Target, a DUF2490 domain-containing protein from Chishuiella: MKNLKVIIIGILGLVSNHLKAQLSPPGLGKADVVQWSALGIKQDINDKWQSVTYTGWGNKSEHDKYNPLEKNAIWILNQEFYKKINDKWRYSFALSYRRQNEFETNEFGDETKDVKQEFRVYGRINYQINLDKLKITPTFRQELRRFYTSDFKNDGDDWQLRSRFRIQFAYKLDEEERHKITASAESLFSTKYDIEKEDWSEFDYNESRFTLYYSYSPKNIPAQFNIGYMNNLVGNHNPYSVNYFAFDVILTNIF

Starting binder, a nanobody numbered sequentially along its chain: QVQLQESGGGLVQAGGSLRLSCAASGNIRASDTMGWYRQAPGKEREFVASITYVGKAFYADSVKGRFTISRDNAKNTVYLQMNSLKPEDTAVYYCAVYRHGYVGYDGDTYYWGQGTQVTVSS

Predicted structure:
């Protein structure tokens, strides 16, 4: 308990590196095709603080099929608070809950469904580089993840510390800034606590995520509509890819 | 491209009132927040007030109760009614449009006016 508090405080005190989030698809592990949908509400709290609340749903295909809407895979509820330091620097902290269905099929074709739950706290810091029509945003995100079974019990290796480094390129397509293309690359590294050994594993590369999004911001509605694609390259030595098709909407200051 | 033109500044005695106006031209969105900042000589620019498209207003503690912000969405114009003015309110007042991007201030941008001088004499 003390060590986790010191780690969290230490992360918040280290204002050294940079990057931002979107309502991005979660990593689901092995899957063929994933469809992701999310709805977020962004509200100003005051001139320097902003609240972002979002919920999202992920669906996936069965193995050897192409219907990504066949099985519900995950539900997410996320609350994040951002602080604007100045025109370039921002940081945030967040709480997140995930409920993920994991499907297993044995050699006889019998399928079982297990539920994995996760509570997550995280912080991020980012820096914004503005180059006329192009914005470049490196981001650093530090997460502490705790995993549970469906009945909220621990099942062993329950803790993960994860570091995420992302660079994002956003290009405005018109002078009215209603149309935008966004591309990103992100690398994820982690260490896990092994309860039996009472020690943390080595800090290792886990996966990369590559995104391409189109954004539309209408003039008379306080909304941004986003459609996109993510390639999630998972693993170090024998990597595999998962393809995500994403739709999300962010509503701004609707209350 | 957003251009902002402030008006209504001037000299006033302590306890008096002024009303600032700012007309925005160009592409203003429903997600854009309009507001006012001020900068006294030798000091950093500070937040005064802002108002969202739906009319929710935010105020700095130093002006709460004395200043009132309002917005005419049809004219893309923001107003700052300043009552019970104090010598400490003396500053250049800047109109601002804050364009919200995605989450986490991603793509968020300020557009600034040229400023209008407000001087409060004791």
């Amino acid at each position: 308990m003390k060590n986790l508090k010191v780690i969290i405080i230490g992360i918040l005190g280290l204002v050294s590196n940079h990057l931002k989030a979107q309502l991005s698809p979660p990593g689901l592990g092995k899957a063929d095709v994933v469809q992701w949908s999310a709805l977020g509400i962004k509200q100003d709290i005051n001139d320097k603080w902003q609240s972002v609340t979002y919920t999202g749903w992920g669906n996936k295909s069965e193995h050897d099929k192409y219907n990504p809407l066949e099985k519900n895979a995950i539900w997410i509820l996320n609350q994040e608070f951002y602080k604007k330091i100045n025109d370039k620097w921002r940081y945030s902290f967040a709480l997140s809950y995930r409920r993920q269905n994991e499907f297993e099929t044995n050699e006889f074709g019998d399928e079982t469904k297990d539920v994995k739950q996760e509570f997550r706290v995280y912080g991020r810091i980012n820096y914004q580089i503005n180059l006329d029509k192009l914005k470049i945003t490196p981001t650093f995100r530090q997460e502490l993840r705790r995993f549970y079974t469906s009945d909220f019990k621990n099942d062993g290796d329950d803790w993960q510390l994860r570091s995420r480094f992302r660079i994002q390129f956003a290009y405005k397509l018109d002078e009215e800034e209603r149309h935008k293309i966004t591309a990103s690359a992100e690398s994820l590294f982690s260490t896990k606590y092994d309860i039996e050994k009472e020690d943390w594993s080595e800090f290792d590369y886990n996966e990369s995520r590559f995104t391409l999004y189109y954004s539309y911001s209408p003039k008379n509605i306080p909304a941004q509509f986003n459609i996109g694609y993510m390639n999630n390259l998972v693993g170090n030595h024998n990597p595999y890819s998962v393809n995500y098709f994403a739709f999300d909407v962010i509503l701004t200051n609707i209350f | 491209q957003v251009q902002l033109q402030e008006s209504g500044g001037g000299l006033v005695q302590a306890g008096g009132s002024l009303r600032l106006s700012c007309a925005a031209s160009g592409n203003i969105r429903a997600s854009d927040t309009m507001g006012w900042y001020r900068q006294a000589p030798g000091k950093e620019r500070e937040f005064v007030a802002s108002i969202t498209y739906v009319g929710k207003a935010f105020y700095a503690d130093s002006v709460k109760g004395r200043f009132t912000i309002s917005r005419d969405n049809a004219k893309n114009t923001v107003y700052l009614q300043m009552n019970s003015l104090k010598p400490e309110d003396t500053a250049v007042y800047y109109c601002a449009v804050y364009r919200h991007g995605y989450v986490g201030y991603d793509g968020d941008t300020y557009y600034w006016g040229q400023g209008t001088q407000v001087t409060v004499s004791s």

The site has two parts. The binder's CDR3 lies across strands bearing target Lys42, Lys84, Lys135 and Asp248, while CDR1 meets the target loops around Glu176 and Asn220. All structures and outcomes here are computed, not measured: each effect comes from comparing how predicted interfaces score. Replacements are always in the binder.

## Mutant 1: positions 103 and 104

Val103Asn and Gly104Asn alter CDR3, where the valine packs against target Leu23, Val52 and Ile250 and the glycine grazes Tyr82. The pair is predicted to weaken binding and is dropped. Asn104 gains a backbone hydrogen bond to target Tyr82, but Asn103 makes little contact and binder Tyr102 loses target Asp248. A polar amide probably suits the valine's hydrophobic patch poorly.

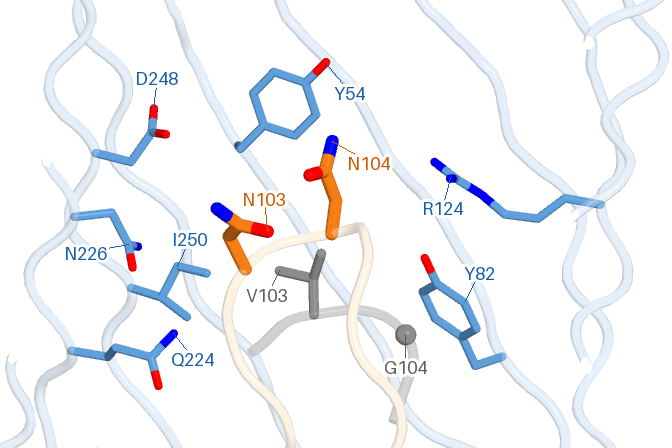
Val103Asn and Gly104Asn near target Tyr82 and Ile250, with old side chains gray, new ones orange and target residues blue. Throughout, dashed lines are the polar contacts of just the one model drawn; some don't hold up in repeat predictions, and the text doesn't count them.

## Mutant 2: position 108

Asp108Ser replaces a CDR3 carboxylate in loose contact with target Lys42, Arg90 and Lys135. Predicted affinity falls, so the aspartate stays. Although Ser108 makes a backbone hydrogen bond to target Arg90, these basic surroundings likely prefer a negative charge.

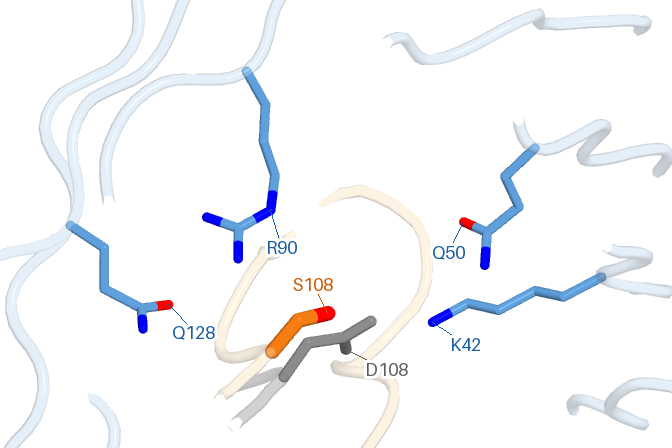
Asp108Ser with target Lys42, Gln50 and Arg90.

## Mutant 3: positions 103, 104 and 110

Val103Asn returns with Gly104Gln and Tyr110Asp; the tyrosine lies against target Lys84 and hydrogen-bonds to it. This mutant comes out behind in the prediction and is discarded. Gln104 contacts target Tyr82, and Asp110 forms a salt bridge with Lys84 but approaches the like-charged Asp87. Again the valine's packing and binder Tyr102's bond to target Asp248 disappear, suggesting a shared cause.

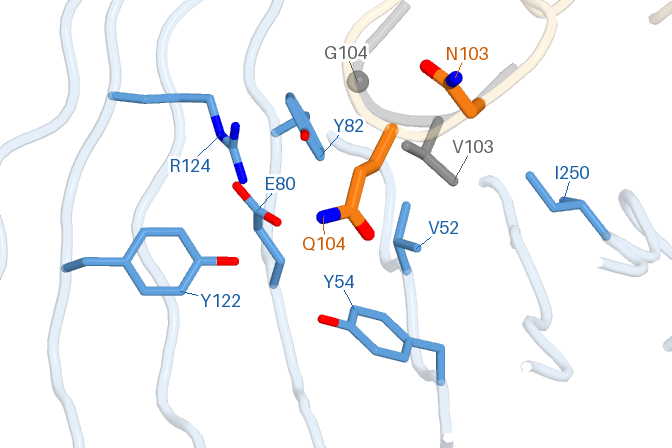
Val103Asn and Gly104Gln near target Val52, Tyr82 and Ile250.

## Mutant 4: positions 102 and 105

Tyr102Gln and Tyr105Gln remove two CDR3 rings. Tyr102 packs on target Gln224, Asn226 and Ile250 and hydrogen-bonds to Asp248, whereas Tyr105 has no stable partner. Predicted affinity is about unchanged, and the starting design is retained. The binder shifts, bringing Gln102 to target Lys20 and Gln105 to Gln168. The new pose may compensate for the lost contacts.

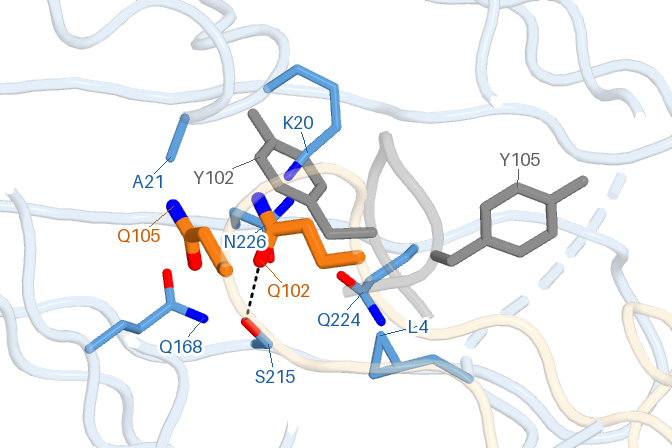
Tyr102Gln and Tyr105Gln near target Lys20, Gln168 and Gln224, with the old binder laid onto the new pose.

## Mutant 5: positions 27, 31 and 56

Asn27Lys and Ser31His in CDR1 accompany Lys56Trp in CDR2. Asn27 hydrogen-bonds to the backbone of target Glu176, Ser31 rests on Pro222 and Thr252, and Lys56 brushes Phe255. The set is expected to reduce affinity sharply and is dropped. No reliable binding pose emerges, so contacts cannot tell us which replacement is responsible.

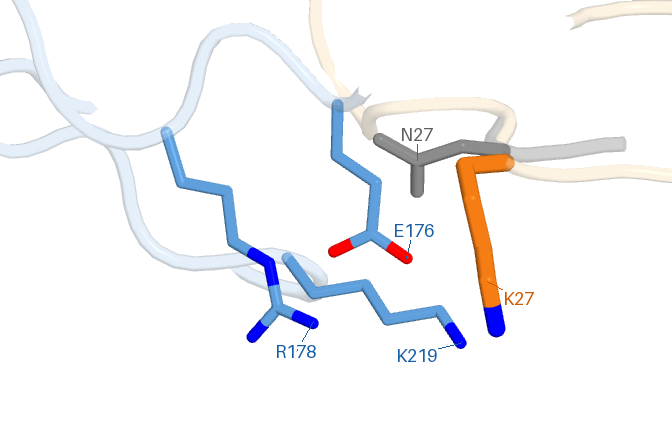
Asn27Lys with target Glu176, Arg178 and Lys219.

## Mutant 6: position 30

Ala30Asp changes a CDR1 residue that shares a backbone hydrogen bond with target Lys219 and packs along Asn220, Ile221 and Pro222. The calculation favors it, making it the best design so far. Asp30 keeps the backbone bond but packs only on Asn220. Attraction to Lys219 might help, but no salt bridge appears, and the contacts leave the gain unexplained.

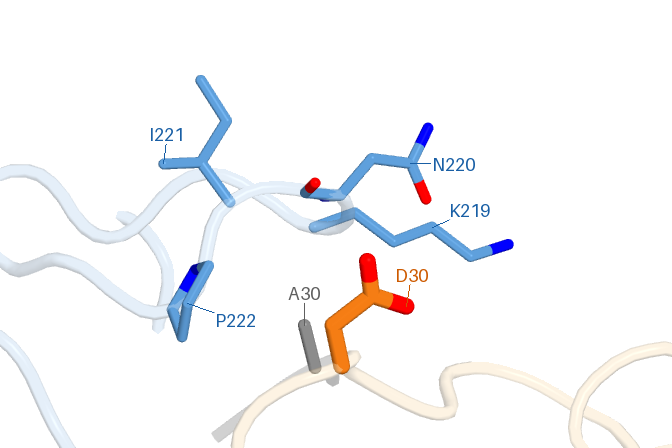
Ala30Asp beside the target loop from Lys219 to Pro222.

## Mutant 7: position 105

Tyr105Ser shortens a residue that, in the best design so far, packs on target Arg90 and makes a backbone hydrogen bond to it. Binding is predicted to weaken, so the tyrosine remains. Ser105 has no lasting contact. Serine is probably too short to reach the strands as tyrosine, or the earlier glutamine, can.

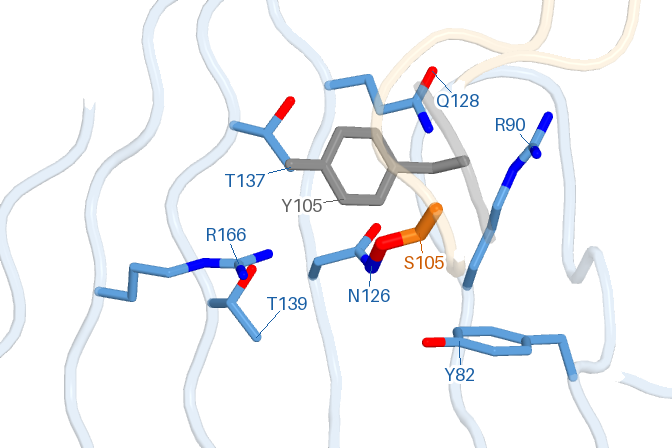
Tyr105Ser near target Tyr82, Arg90 and Arg166.

## Mutant 8: positions 101, 102 and 107

Gly101Leu, Tyr102Ile and Gly107Asn all fall in CDR3. Gly101's backbone bonds to target Lys42, Tyr102 bonds to Asp248 amid broad packing, and Gly107 skims Lys135. Predicted affinity falls steeply, and none is kept. In a shifted pose, Leu101 makes little contact, Ile102 holds target Gln224 and Ile250, and Asn107 engages Lys135. Binder Val103 loses its hydrophobic partners. Replacing two flexible glycines may distort the loop, though their effect is not isolated.

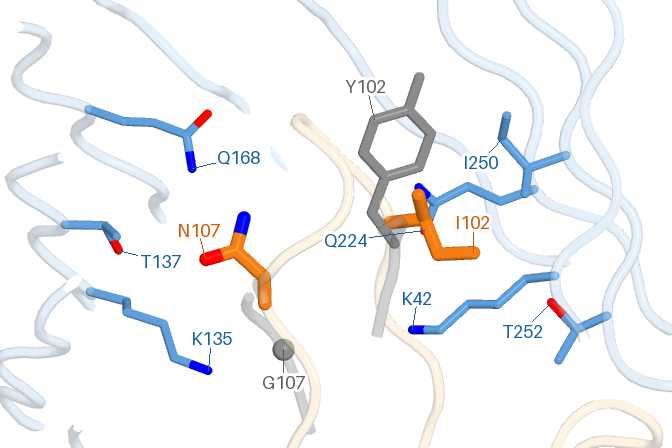
Tyr102Ile and Gly107Asn with target Lys135, Gln224 and Ile250.

## Mutant 9: positions 29, 98 and 106

Arg29Pro in CDR1 joins Tyr98Arg and Asp106Glu in CDR3. Arg29 bonds to the backbone of target Glu176 and Glu177, Tyr98 hardly reaches Lys84, and Asp106 pairs with Lys180. Together they are expected to enhance affinity, and this becomes the best design so far. The pose moves, with Pro29 resting on target Glu176. Arg98 forms a salt bridge with target Asp44, and the longer Glu106 reaches both Lys135 and Lys180. Better charge pairing is a plausible reason, but no single replacement can be credited.

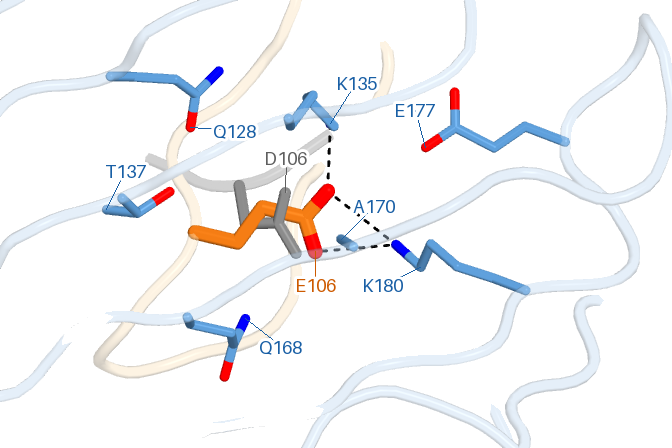
Asp106Glu with target Lys135, Glu177 and Lys180.

## Mutant 10: positions 56 and 99

Lys56Ile and Arg99Tyr remove two positive charges. Lys56 only brushes target Phe255, while Arg99 forms a salt bridge with Glu177. The calculation strongly disfavors the pair, which is discarded. The binder finds no dependable pose. Losing the salt bridge is the likelier cause, although position 56 also changed in the earlier mutant that lost its pose.

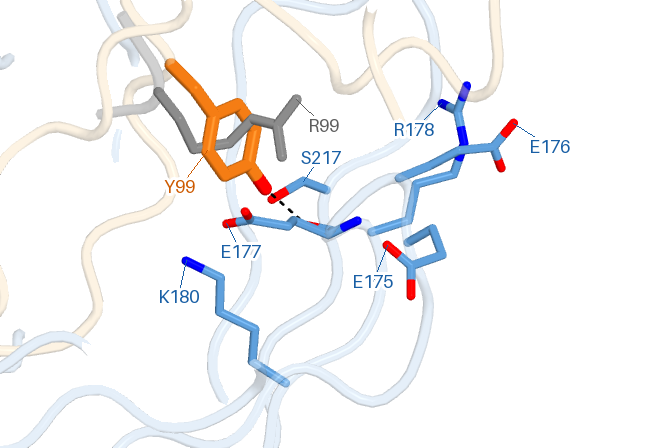
Arg99Tyr near target Glu176, Glu177 and Lys180.

## Mutant 11: positions 56 and 111

Lys56Arg keeps the charge near target Phe255, and Tyr111Phe removes the hydroxyl from a residue hydrogen-bonded to target Glu177. The prediction is roughly level, so neither is adopted. Both new side chains touch the target only lightly, and some CDR1 contacts lapse. The bond from Tyr111 appears dispensable in this combination.

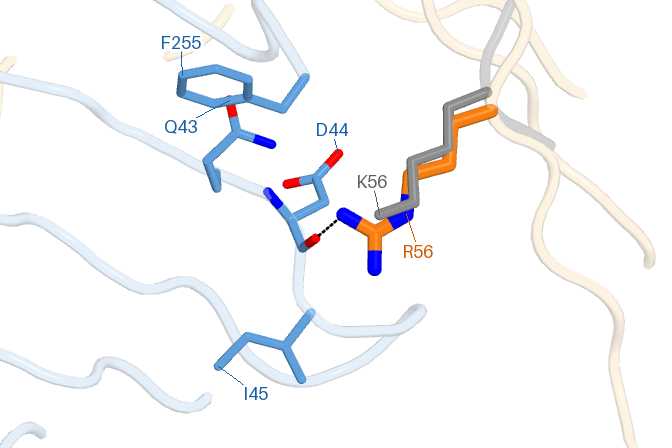
Lys56Arg near target Gln43, Asp44 and Phe255.

## Mutant 12: positions 30 and 100

Asp30Ala restores the original alanine alongside His100Asn. Asp30 now bonds to the backbone of target Asn220 and Ile221; His100 bonds to Lys42, Gln50 and Asn253. This mutant comes out ahead in the prediction and becomes the best design so far. Ala30 makes a backbone bond to target Pro218, Asn100 retains only Lys42, and binder Asp108 gains a salt bridge with target Arg90. Smaller side chains may let the loops settle better. The aspartate's earlier advantage may have depended on the old pose, or Asn100 may outweigh its loss.

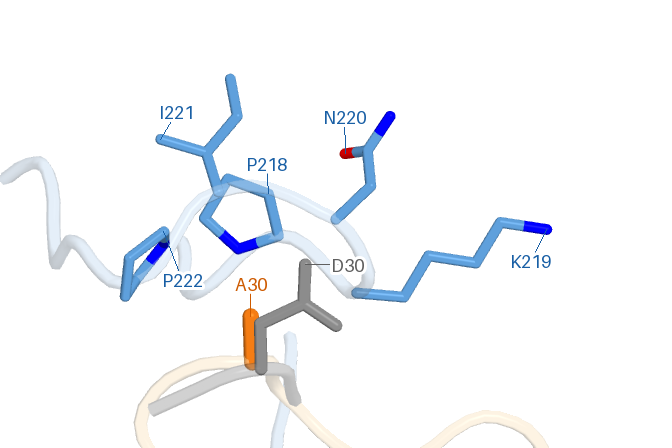
Asp30Ala beside the target loop from Pro218 to Pro222.

## Mutant 13: position 27

Asn27Gly removes a side chain from a residue that packs on target Lys219 and bonds through its backbone to Arg178. Predicted affinity holds about steady, and Asn27 is kept. Glycine preserves the bond to Arg178, suggesting that the main chain does the useful work here.

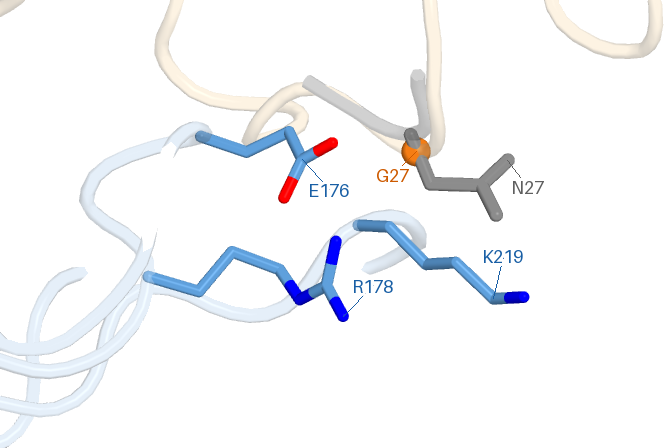
Asn27Gly with target Glu176, Arg178 and Lys219.

## Mutant 14: positions 29 and 30

Pro29Tyr and Ala30Ile enlarge two CDR1 residues. The proline sits on target Arg178 and Ser217, and the alanine along Asn220 to Pro222. The pair is disfavored by the calculation and dropped. Tyr29 bonds to the backbone of target Glu176 and Arg178, and Ile30 adds packing on Lys219, but binder Gln1 and Asn27 lose their backbone bonds to the target. The added bulk may displace CDR1.

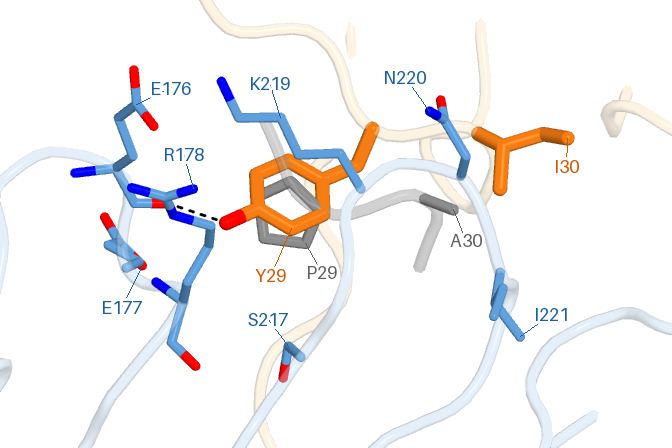
Pro29Tyr and Ala30Ile near target Glu176, Arg178 and Lys219.

## What the target wants

The best design overall is mutant 12: QVQLQESGGGLVQAGGSLRLSCAASGNIPASDTMGWYRQAPGKEREFVASITYVGKAFYADSVKGRFTISRDNAKNTVYLQMNSLKPEDTAVYYCAVRRNGYVGYEGDTYYWGQGTQVTVSS

It carries Arg29Pro, Tyr98Arg, His100Asn and Asp106Glu. Its modelled interface is confident, and it is predicted to bind far more strongly than the starting design.

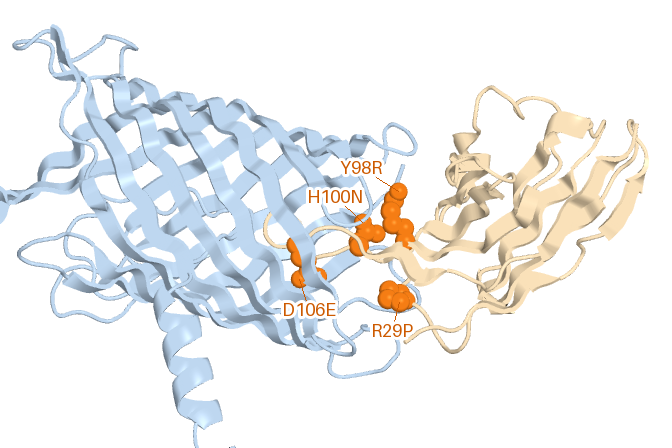
The final complex, with the target pale blue, the binder pale orange and side chains that differ from the start as orange spheres.

The predictions favor a CDR3 that matches the target's charges: binder Arg98 and Arg99 opposite target Asp44 and Glu177, Glu106 opposite Lys135 and Lys180, and Asp108 opposite Lys42 and Arg90. They also favor hydrophobic binder Val103 against target Val52 and Ile250, and a side chain at 105 long enough to reach the strands. Binder Asn100 and Tyr102 supply hydrogen bonds to target Lys42 and Asp248, though the tyrosine is not indispensable in every pose. In CDR1, compact Pro29 and Ala30 fit the target loops, and position 27 needs little side chain.

The changes to avoid, by these calculations, are serine at 105 or 108 and, on the weaker evidence of combined replacements, asparagine at 103, loss of Arg99 or the CDR3 glycines, and extra bulk in CDR1.